# Mutating an antibody Fv against a YpoC-like protein

The target was a YpoC-like domain-containing protein from Bacillaceae.

Target sequence: MSKPNSVEYQRYFAEWIQLKGHLVLSFKVKNDARNELMEQGINLLTVIIDNATGITPINFSDRITFIKQNKNNYTAFRQLDELFKEMKKKIAVMLILKK

Starting Fv: VH: QVQLVQSGAEVKKPGSSVKVSCKASGGSSSYYAYSWVRQAPGQGLEWMGWIVPGLGTTNYAQKFQGRVIITADESSNTAYMELNSLKSEDTAVYYCAKSKPGDIVFPSGGGLVVLEIWGQGTMVTVSS VL: DIVLTQTPLSLPVSLGDQASISCRSSQSVRRVLGDDQLHWYLQKPGQSPKLLIYKASNRASGVPDRFSGSGSGTDFTLKISRVEAEDLGVYFCSQSNVSSPLTFGAGTKLELK

Structure prediction before any mutation:
């Protein structure tokens, strides 16, 4: 299985930015799409982690468990976004070290 | 339960195009992935591409890149597959299928997709 | 692309038999977080495919418990504990993965002897 290069990671995080825009609106109006969009966000994060060998967020197991159990909760959405920010930082460091 | 109803059978000449529709009912979502899969007579299943209408995300199998266009109309809960420059080898039943909630597709050509509900299929016959 | 090899391609049975169908992938379909991205579909004669098993071992809604899926990584098995007439048809395995297009096995035809 080939590892994503810098361009592919940029596309994954761009997909999160797009999805986050839909989530922000969904939580603002509290519509039924929250649960489904959160599930998509969780799956996108797990893809990023799967492809970033040896890089995981701090305390990932506990954090992701809370998020999965609270998909309609704005706090869970904020915590999901923090996981993406953490992964983006760690991947950026990884890509610099590969140079 | 979501149901997918496809447009009717079509007979086409080589070099022409076909556009098959797939209407979702019964609790559809703009955030489901909708896939197109075809089956030539007596043959197996061949994935053609997918779309997530609410996100505008599409991806096509390499074999069909440049010939297939997958679109959606969110207001009517309808996905479409258009196949251009038809050849006799394109004679097949064309299925649409929707993903499980939360499934995702990527511009890179992959996805995490389970084809949960399938349409009834649309026979497209390409003959000279 | 990930190639899925199904065996056997044809499986003649008598009603009441146990049946076993294999799917082997050319690359692992296991994600680091534990999900195997291998799914099974049944296409009965004259019908569209229907989801049977997803993520190796989870039965879809309405699927009888005589169907079970097992395996991990590259080697997967679908078992039917007691074949009934309604189980006849073609079984396809399928995989979805972030680095490969969606692909299907060639199918296994379950048919009466």
């Amino acid at each position: 299985m080939s590892k994503p290069n810098s361009v592919e990671y940029q596309r994954y995080f761009a997909e999160w930015i797009q999805l986050k825009g839909h989530l922000v609106l969904s939580f603002k109006v509290k519509n039924d799409a929250r649960n489904e969009l959160m599930e998509q966000g969780i799956n996108l994060l797990t893809v990023i982690i799967d492809n970033a060998t040896g890089i995981t967020p701090i305390n990932f197991s506990d954090r992701i468990t809370f998020i999965k159990q609270n998909k309609n909760n704005y706090t869970a959405f904020r915590q999901l976004d923090e996981l993406f920010k953490e992964m983006k930082k760690k991947i950026a460091v990884m890509l610099i070290l590969k140079k | 339960q979501v149901q997918l109803v496809q447009s009717g059978a079509e007979v086409k000449k080589p070099g022409s195009s076909v556009k098959v529709s797939c209407k979702a009912s019964g609790g559809s979502s703009s955030y489901y992935a909708y896939s197109w899969v075809r089956q030539a007579p007596g043959q197996g299943l061949e994935w053609m591409g997918w779309i997530v209408p609410g996100l505008g995300t599409t991806n096509y199998a390499q074999k069909f890149q440049g010939r297939v266009i997958i679109t959606a109309d969110e207001s009517s809960n309808t996905a479409y597959m258009e196949l251009n420059s038809l050849k006799s080898e394109d004679t097949a039943v064309y299925y649409c299928a929707k993903s499980k909630p939360g499934d995702i597709v990527f511009p890179s050509g992959g996805g995490l997709v389970v084809l949960e509900i399938w349409g009834q299929g649309t026979m497209v016959t390409v003959s000279s | 692309d990930i190639v899925l090899t199904q065996t056997p391609l044809s499986l003649p049975v008598s009603l009441g038999d146990q049946a076993s169908i294999s799917c082997r992938s050319s690359q692992s379909v296991r994600r680091v977080l534990g999900d195997d991205q291998l799914h099974w579909y049944l296409q009965k004669p004259g019908q569209s495919p229907k989801l049977l098993i997803y993520k190796a071992s989870n039965r879809a809604s309405g699927v009888p418990d005589r169907f079970s899926g097992s395996g991990s990584g590259t080697d997967f098995t679908l078992k039917i504990s007691r074949v009934e007439a309604e189980d006849l048809g073609v079984y396809f395995c399928s995989q979805s993965n972030v680095s490969s297009p969606l692909t299907f096995g060639a199918g296994t035809k379950l048919e009466l002897k």

All structures and effects on binding here were computed, and none was tested by experiment.

## H:Pro101 to Val and L:Leu33 to Asp

H:Pro101, in CDR-H3, grazed Glu36 and Glu39, while L:Leu33, in CDR-L1, rested against Thr46 and Phe60. (H: and L: mark the heavy and light chains, each numbered sequentially; target residues have no prefix.) Predicted binding by this mutant trailed that of the starting design, which remained the baseline. H:Val101 met Glu36, but L:Asp33 lost Phe60, suggesting that a carboxylate suited this aromatic patch poorly.

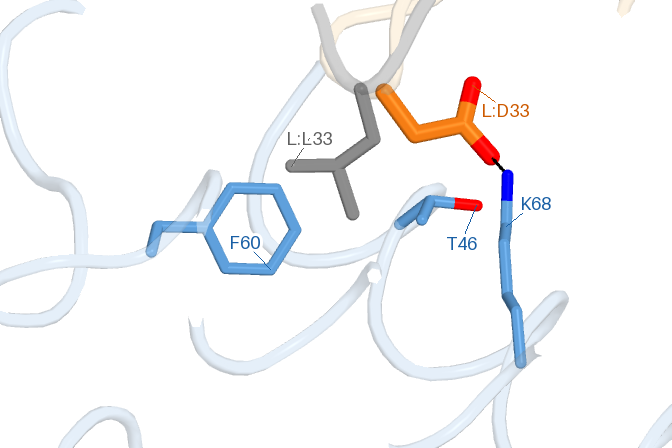
L:Leu33 to Asp near Thr46 and Phe60, with the old side chain overlaid in gray, the new one in orange and target residues in blue. Here and below, any dashes link polar atoms that lie close in one sampled model; only those that persist from model to model count as bonds in the text.

## H:Ser29 to Lys and H:Pro101 to Tyr

H:Ser29, in CDR-H1, hydrogen-bonded to Glu36, which H:Pro101 also brushed. Relative to the baseline, the mutant was predicted to bind far worse. It could not be placed reliably on the target, so no contacts were available to explain the loss.

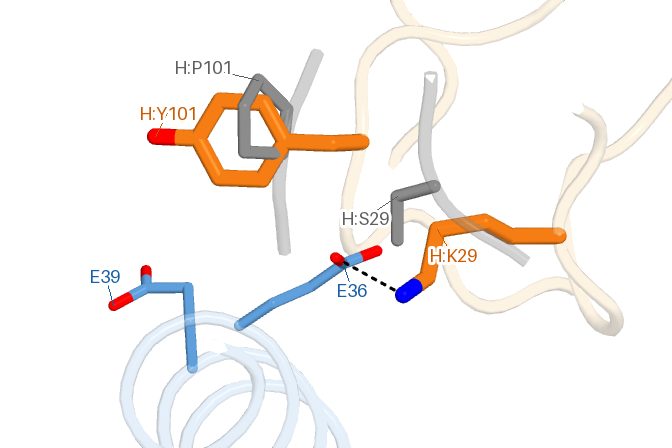
H:Ser29 to Lys and H:Pro101 to Tyr beside Glu36 and Glu39.

## H:Tyr32 to Gln and L:Leu33 to Trp

H:Tyr32, in CDR-H1, lay against Glu36, and L:Leu33 against Thr46 and Phe60. This mutant was modeled as a stronger binder and became the baseline. L:Trp33 kept the leucine's partners, added Ile49 and Ser61, and made a backbone hydrogen bond to Asp50. H:Gln32 only skimmed Glu36, and L:Val32 eased off Asp50. The broad indole ring plausibly helped by covering more nonpolar surface, although neither mutation was tried alone.

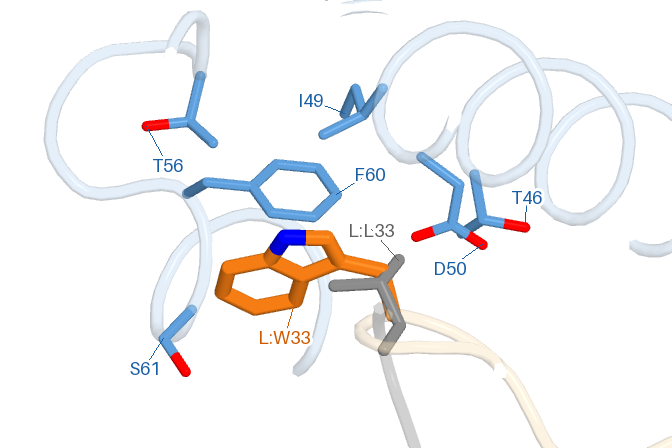
L:Leu33 to Trp among Thr46, Ile49, Asp50, Thr56, Phe60 and Ser61.

## H:Pro101 to Lys and H:Pro107 to Leu

Both CDR-H3 prolines made only glancing contact, H:Pro101 with Glu36 and Glu39, and H:Pro107 with Glu15. The mutant's computed binding surpassed the baseline's, and both mutations were kept. H:Lys101 settled against Glu36, and H:Leu107 against Glu15, with a backbone hydrogen bond as well. Elsewhere, L:Val98 gained Tyr12 and H:Ile104 lost Asn43. Closer packing or a positive charge near the glutamates may have supplied the gain.

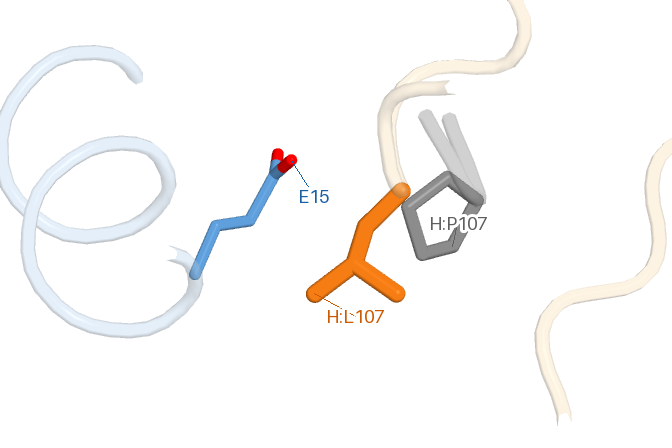
H:Pro107 to Leu next to Glu15.

## L:Arg31 to Lys and L:Ser99 to Arg

L:Arg31, in CDR-L1, formed a hydrogen bond with Thr46 and a salt bridge with Asp50; L:Ser99, in CDR-L3, hardly reached Met1. The mutant was expected to bind about as well as the baseline and was not adopted. L:Lys31 lost both bonds, and CDR-H3 lost packing on Leu44 and Val47. L:Arg99, however, contacted Met1, hydrogen-bonded to Ser2 and the Lys3 backbone, and formed a salt bridge with Glu8. Gains and losses may have canceled.

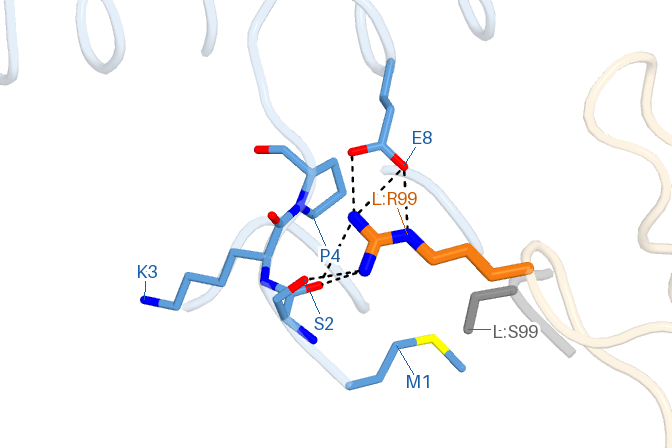
L:Ser99 to Arg with Met1, Ser2, Lys3 and Glu8.

## H:Phe106 to Leu and L:Val98 to Pro

H:Phe106, in CDR-H3, touched Glu15, Leu44 and Val47, while L:Val98, in CDR-L3, touched Tyr12 and Val47. Set against the baseline, the mutant was a stronger predicted binder and replaced it. H:Leu106 lay against Tyr12 and Glu15, L:Pro98 kept Val47, and H:Ile104 regained Asn43. The contacts offered no clear explanation, though the smaller leucine may have fitted more easily, or proline may have steadied its loop.

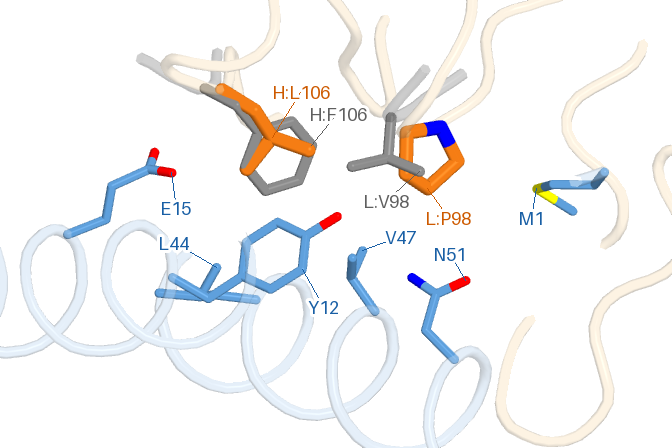
H:Phe106 to Leu and L:Val98 to Pro around Tyr12, Glu15, Leu44 and Val47.

## H:Gly102 to Tyr and H:Leu107 to Ile

In CDR-H3, H:Gly102 made a backbone hydrogen bond to Asn43, and H:Leu107 held Glu15. Modeled binding fell far below that of the baseline. Both interactions survived, and H:Tyr102 added a hydrogen bond to Asn35 and packing against Glu36 and Glu39. However, H:Tyr31 lost His22 and H:Leu106 lost Tyr12. A bulky ring in place of glycine may have gained local contacts by displacing more valuable ones.

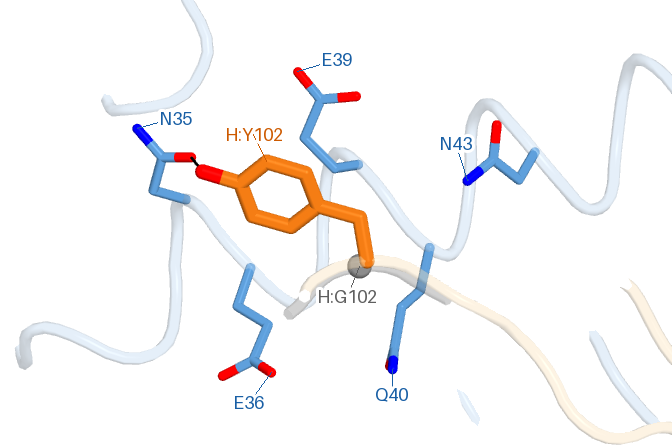
H:Gly102 to Tyr near Asn35, Glu36, Glu39 and Asn43.

## L:Arg31 to Ser and L:Asn97 to Leu

L:Arg31 bonded to Thr46 and Asp50, whereas L:Asn97, in CDR-L3, had no lasting target partner. Relative to the baseline, the mutant was predicted to bind much more weakly. L:Ser31 lost both bonds, and L:Leu97 stayed out of contact. L:Trp33 also lost Ile49 and its bond to Asp50, although L:Val32 moved against both and H:Leu106 reached Val47. Short, neutral serine was probably a poor substitute for a long cation facing Asp50.

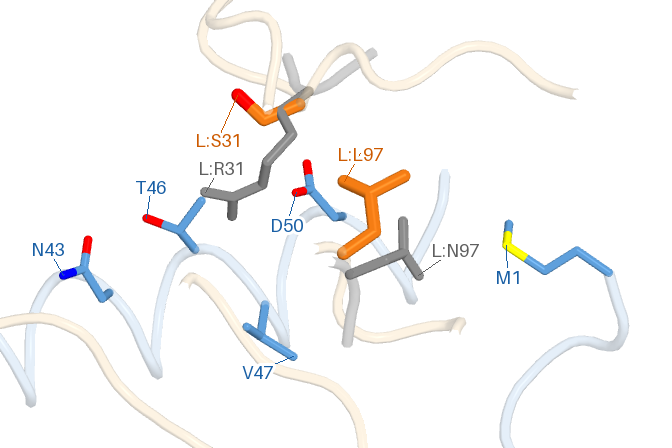
L:Arg31 to Ser and L:Asn97 to Leu with Thr46, Val47 and Asp50.

## H:Tyr31 to Phe and H:Gly102 to Asp

H:Tyr31, in CDR-H1, nestled among His22, Ala33, Glu36 and Leu37, with a hydrogen bond to His22 and a backbone hydrogen bond to Gln40. H:Gly102 bonded to Asn43. The mutant was computed to be a far weaker binder than the baseline. H:Phe31, lacking the hydroxyl, lost His22 entirely, and H:Asp102 brought a negative charge close to Glu39. Either effect could have outweighed the new backbone bonds from H:Gln32 to Glu36 and H:Lys101 to Gln40.

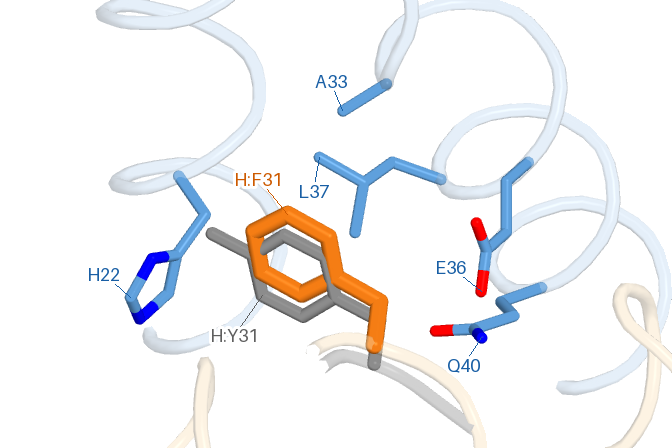
H:Tyr31 to Phe among His22, Ala33, Glu36, Leu37 and Gln40.

## H:Tyr31 to Ile and L:Pro98 to Tyr

H:Tyr31 spanned the gap from His22 to Leu37, and L:Pro98 sat on Val47. Predicted binding lagged far behind the baseline's. H:Ile31 kept Glu36, Leu37 and Gln40 but missed His22 and Ala33. L:Tyr98 retained Val47 and added Asp50 and a hydrogen bond to Asn51. Isoleucine's shorter reach seemed the likelier cause, though removing the proline could also have mattered.

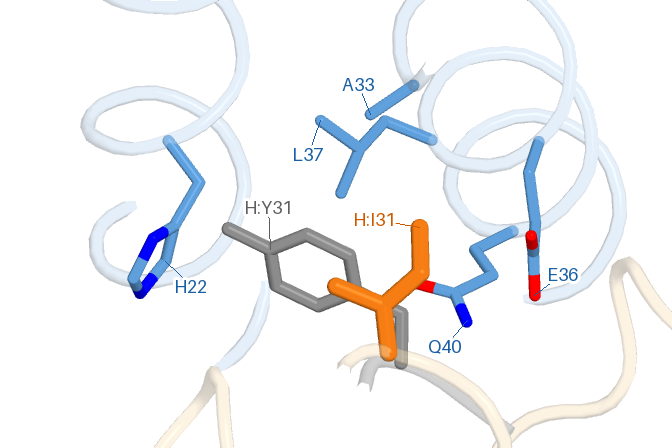
H:Tyr31 to Ile beside His22, Ala33, Glu36 and Leu37.

## H:Leu107 to Pro and L:Val32 to Leu

H:Leu107 packed and hydrogen-bonded with Glu15, while L:Val32, in CDR-L1, just brushed Asp50. The mutant was expected to bind much like the baseline, which was retained. The restored H:Pro107 traded Glu15 for Arg11, and L:Leu32 remained peripheral. Leucine at H:107 thus appeared dispensable here, hinting that H:Lys101 had mattered more when the two were introduced.

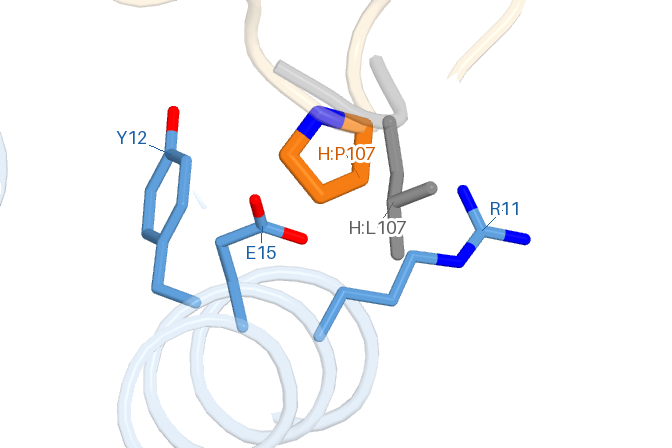
H:Leu107 to Pro near Arg11, Tyr12 and Glu15.

## H:Val105 to His and H:Leu106 to Tyr

In CDR-H3, H:Val105 grazed Glu15, and H:Leu106 lay against Tyr12 and Glu15. Set against the baseline, the mutant was a much weaker binder in the model. H:His105 still only grazed Glu15, and H:Tyr106 kept just Tyr12. H:Leu107 lost its hold on Glu15, and H:Asp103 its backbone bond to Gln40. The larger rings may have shifted the loop out of position.

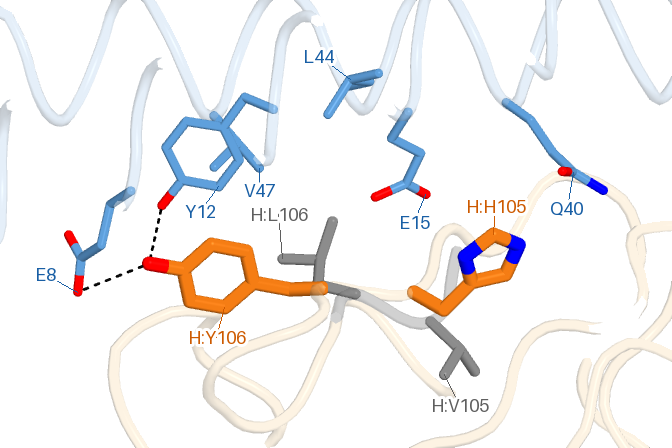
H:Val105 to His and H:Leu106 to Tyr around Tyr12, Glu15 and Gln40.

## H:Tyr31 to Asn and L:Ser99 to Ala

H:Tyr31 filled its site beside His22, while L:Ser99 had no consistent target contact in this baseline. Computed binding trailed the baseline's by a wide margin. No dependable arrangement of the complex emerged, so any reason was conjecture, but small, polar asparagine would hardly reproduce the packing of an aromatic ring.

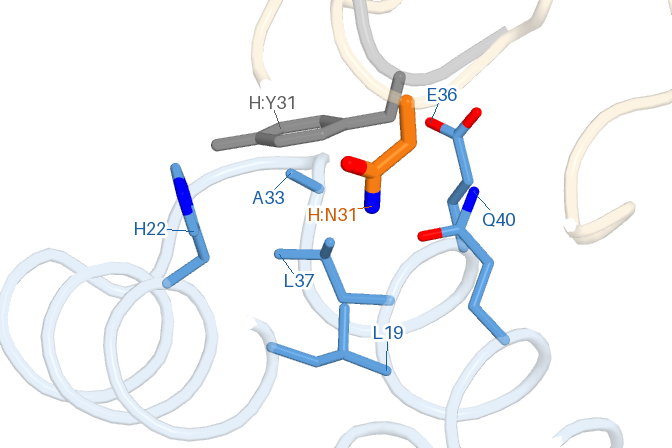
H:Tyr31 to Asn, overlaid on the baseline's pose, with His22, Ala33, Glu36 and Leu37.

## H:Tyr31 to Ile and H:Leu107 to Val

H:Tyr31 counted His22 and Ala33 among its partners, and H:Leu107 engaged Glu15. Relative to the baseline, the mutant was predicted to bind far worse. H:Ile31 again lost His22 and Ala33, whereas H:Val107 preserved the Glu15 interactions and added Arg11. The same loss with a different companion mutation strengthened the case against isoleucine at H:31.

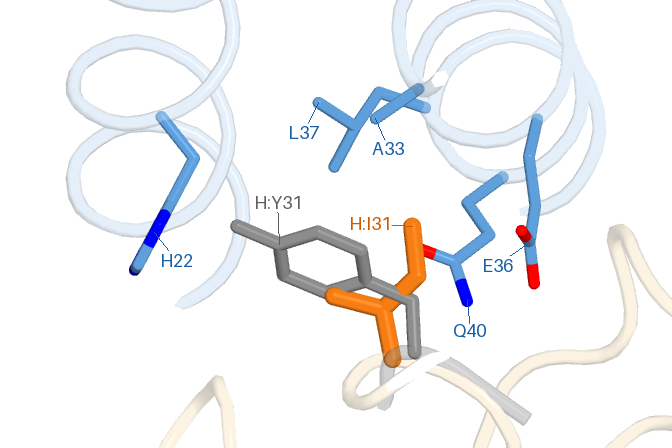
H:Tyr31 to Ile facing His22, Ala33, Leu37 and Gln40.

## H:Tyr31 to Trp and H:Leu106 to Ile

H:Tyr31 both packed and hydrogen-bonded with His22, and H:Leu106 touched Tyr12 and Glu15. The mutant was modeled as a far weaker binder than the baseline. H:Trp31 kept the tyrosine's packing partners but not the His22 hydrogen bond, suggesting that an aromatic ring alone was insufficient. H:Ile106 also lost Glu15 and H:Leu112 lost Asn43, so the cost may have been shared.

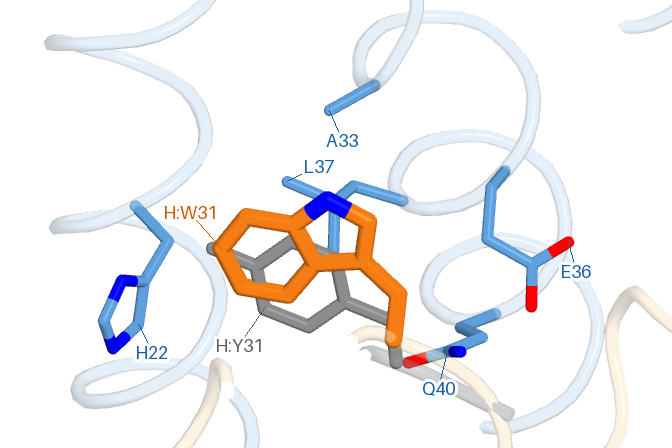
H:Tyr31 to Trp among His22, Ala33, Glu36 and Leu37.

## H:Tyr31 to His and L:Arg31 to Ser

H:Tyr31 bonded to His22, and L:Arg31 to Thr46 and Asp50. Predicted binding fell far short of the baseline's. The modeled complex was too uncertain to interpret, but both positions had featured in earlier large losses, and the mutations may have loosened both chains at once.

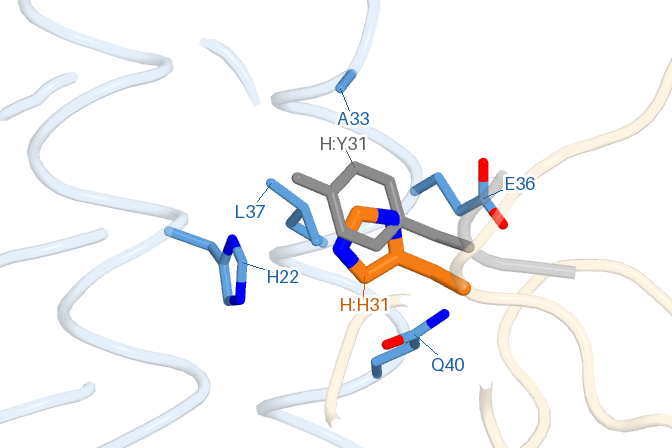
H:Tyr31 to His near the target's His22, Ala33, Glu36 and Leu37.

## L:Arg31 to Lys and L:Asn97 to Trp

L:Arg31 engaged Thr46 and Asp50, while L:Asn97 lacked a steady partner. The mutant was expected to bind about the same as the baseline and was not carried forward. This time L:Lys31 kept both the hydrogen bonding and the salt bridge. L:Trp97 found no partner, while H:Leu106 lost Tyr12 and H:Leu112 lost Asn43. Together with the serine mutants, this suggested that L:31 needed length and positive charge more than arginine itself.

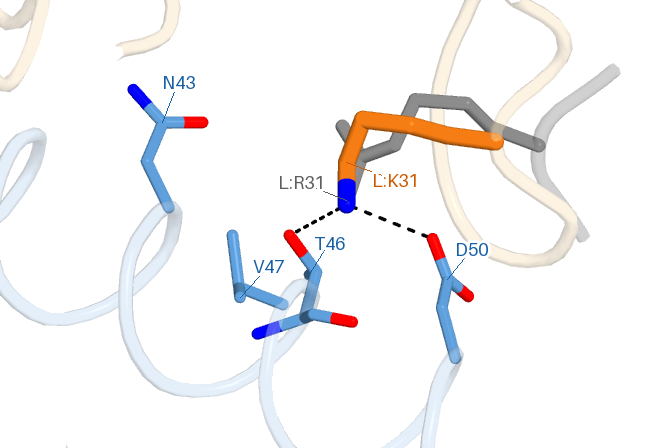
L:Arg31 to Lys with Asn43, Thr46, Val47 and Asp50.

## The final design and what the predictions favored

The best design came from the mutant that introduced H:Phe106 to Leu and L:Val98 to Pro. It also carried H:Tyr32 to Gln, L:Leu33 to Trp, H:Pro101 to Lys and H:Pro107 to Leu. It was predicted to bind far better than the starting Fv, with a confidently modeled interface.

Final Fv: VH: QVQLVQSGAEVKKPGSSVKVSCKASGGSSSYQAYSWVRQAPGQGLEWMGWIVPGLGTTNYAQKFQGRVIITADESSNTAYMELNSLKSEDTAVYYCAKSKKGDIVLLSGGGLVVLEIWGQGTMVTVSS VL: DIVLTQTPLSLPVSLGDQASISCRSSQSVRRVWGDDQLHWYLQKPGQSPKLLIYKASNRASGVPDRFSGSGSGTDFTLKISRVEAEDLGVYFCSQSNPSSPLTFGAGTKLELK

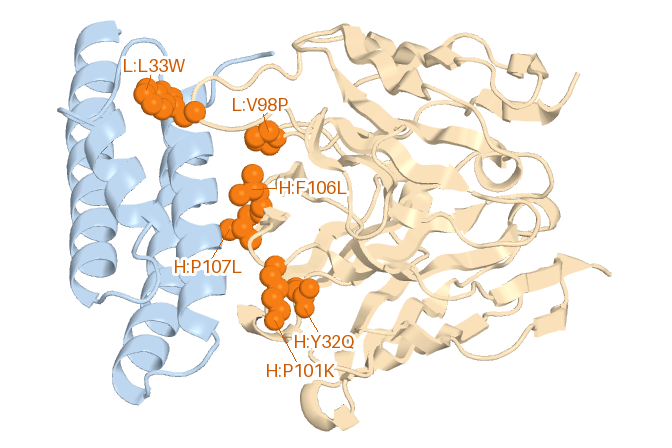
The final complex, with the target in pale blue, the binder in pale orange and the mutated side chains as orange spheres.

Because mutations came in pairs, preferences at single positions remained inferences. On the heavy chain, the predictions most consistently favored tyrosine at H:31, whose ring packed against Ala33, Glu36 and Leu37 while its hydroxyl reached His22. In CDR-H3 they favored lysine at H:101 beside Glu36, glycine at H:102 against Asn43, and leucine at H:106 against Tyr12 and Glu15, with leucine or proline at H:107. The nonpolar H:Ile104 and H:Leu112 covered Leu44 and Val47 but were never varied.

On the light chain, the predictions favored arginine or lysine at L:31 facing Asp50, a broad tryptophan at L:33 over Thr46, Ile49, Thr56 and Phe60, and a compact proline at L:98 on Val47. They argued against replacing H:Tyr31, shortening L:31 to serine, placing acidic side chains near Glu39 or Phe60, and introducing bulky polar rings at H:101, H:102, H:105 or H:106.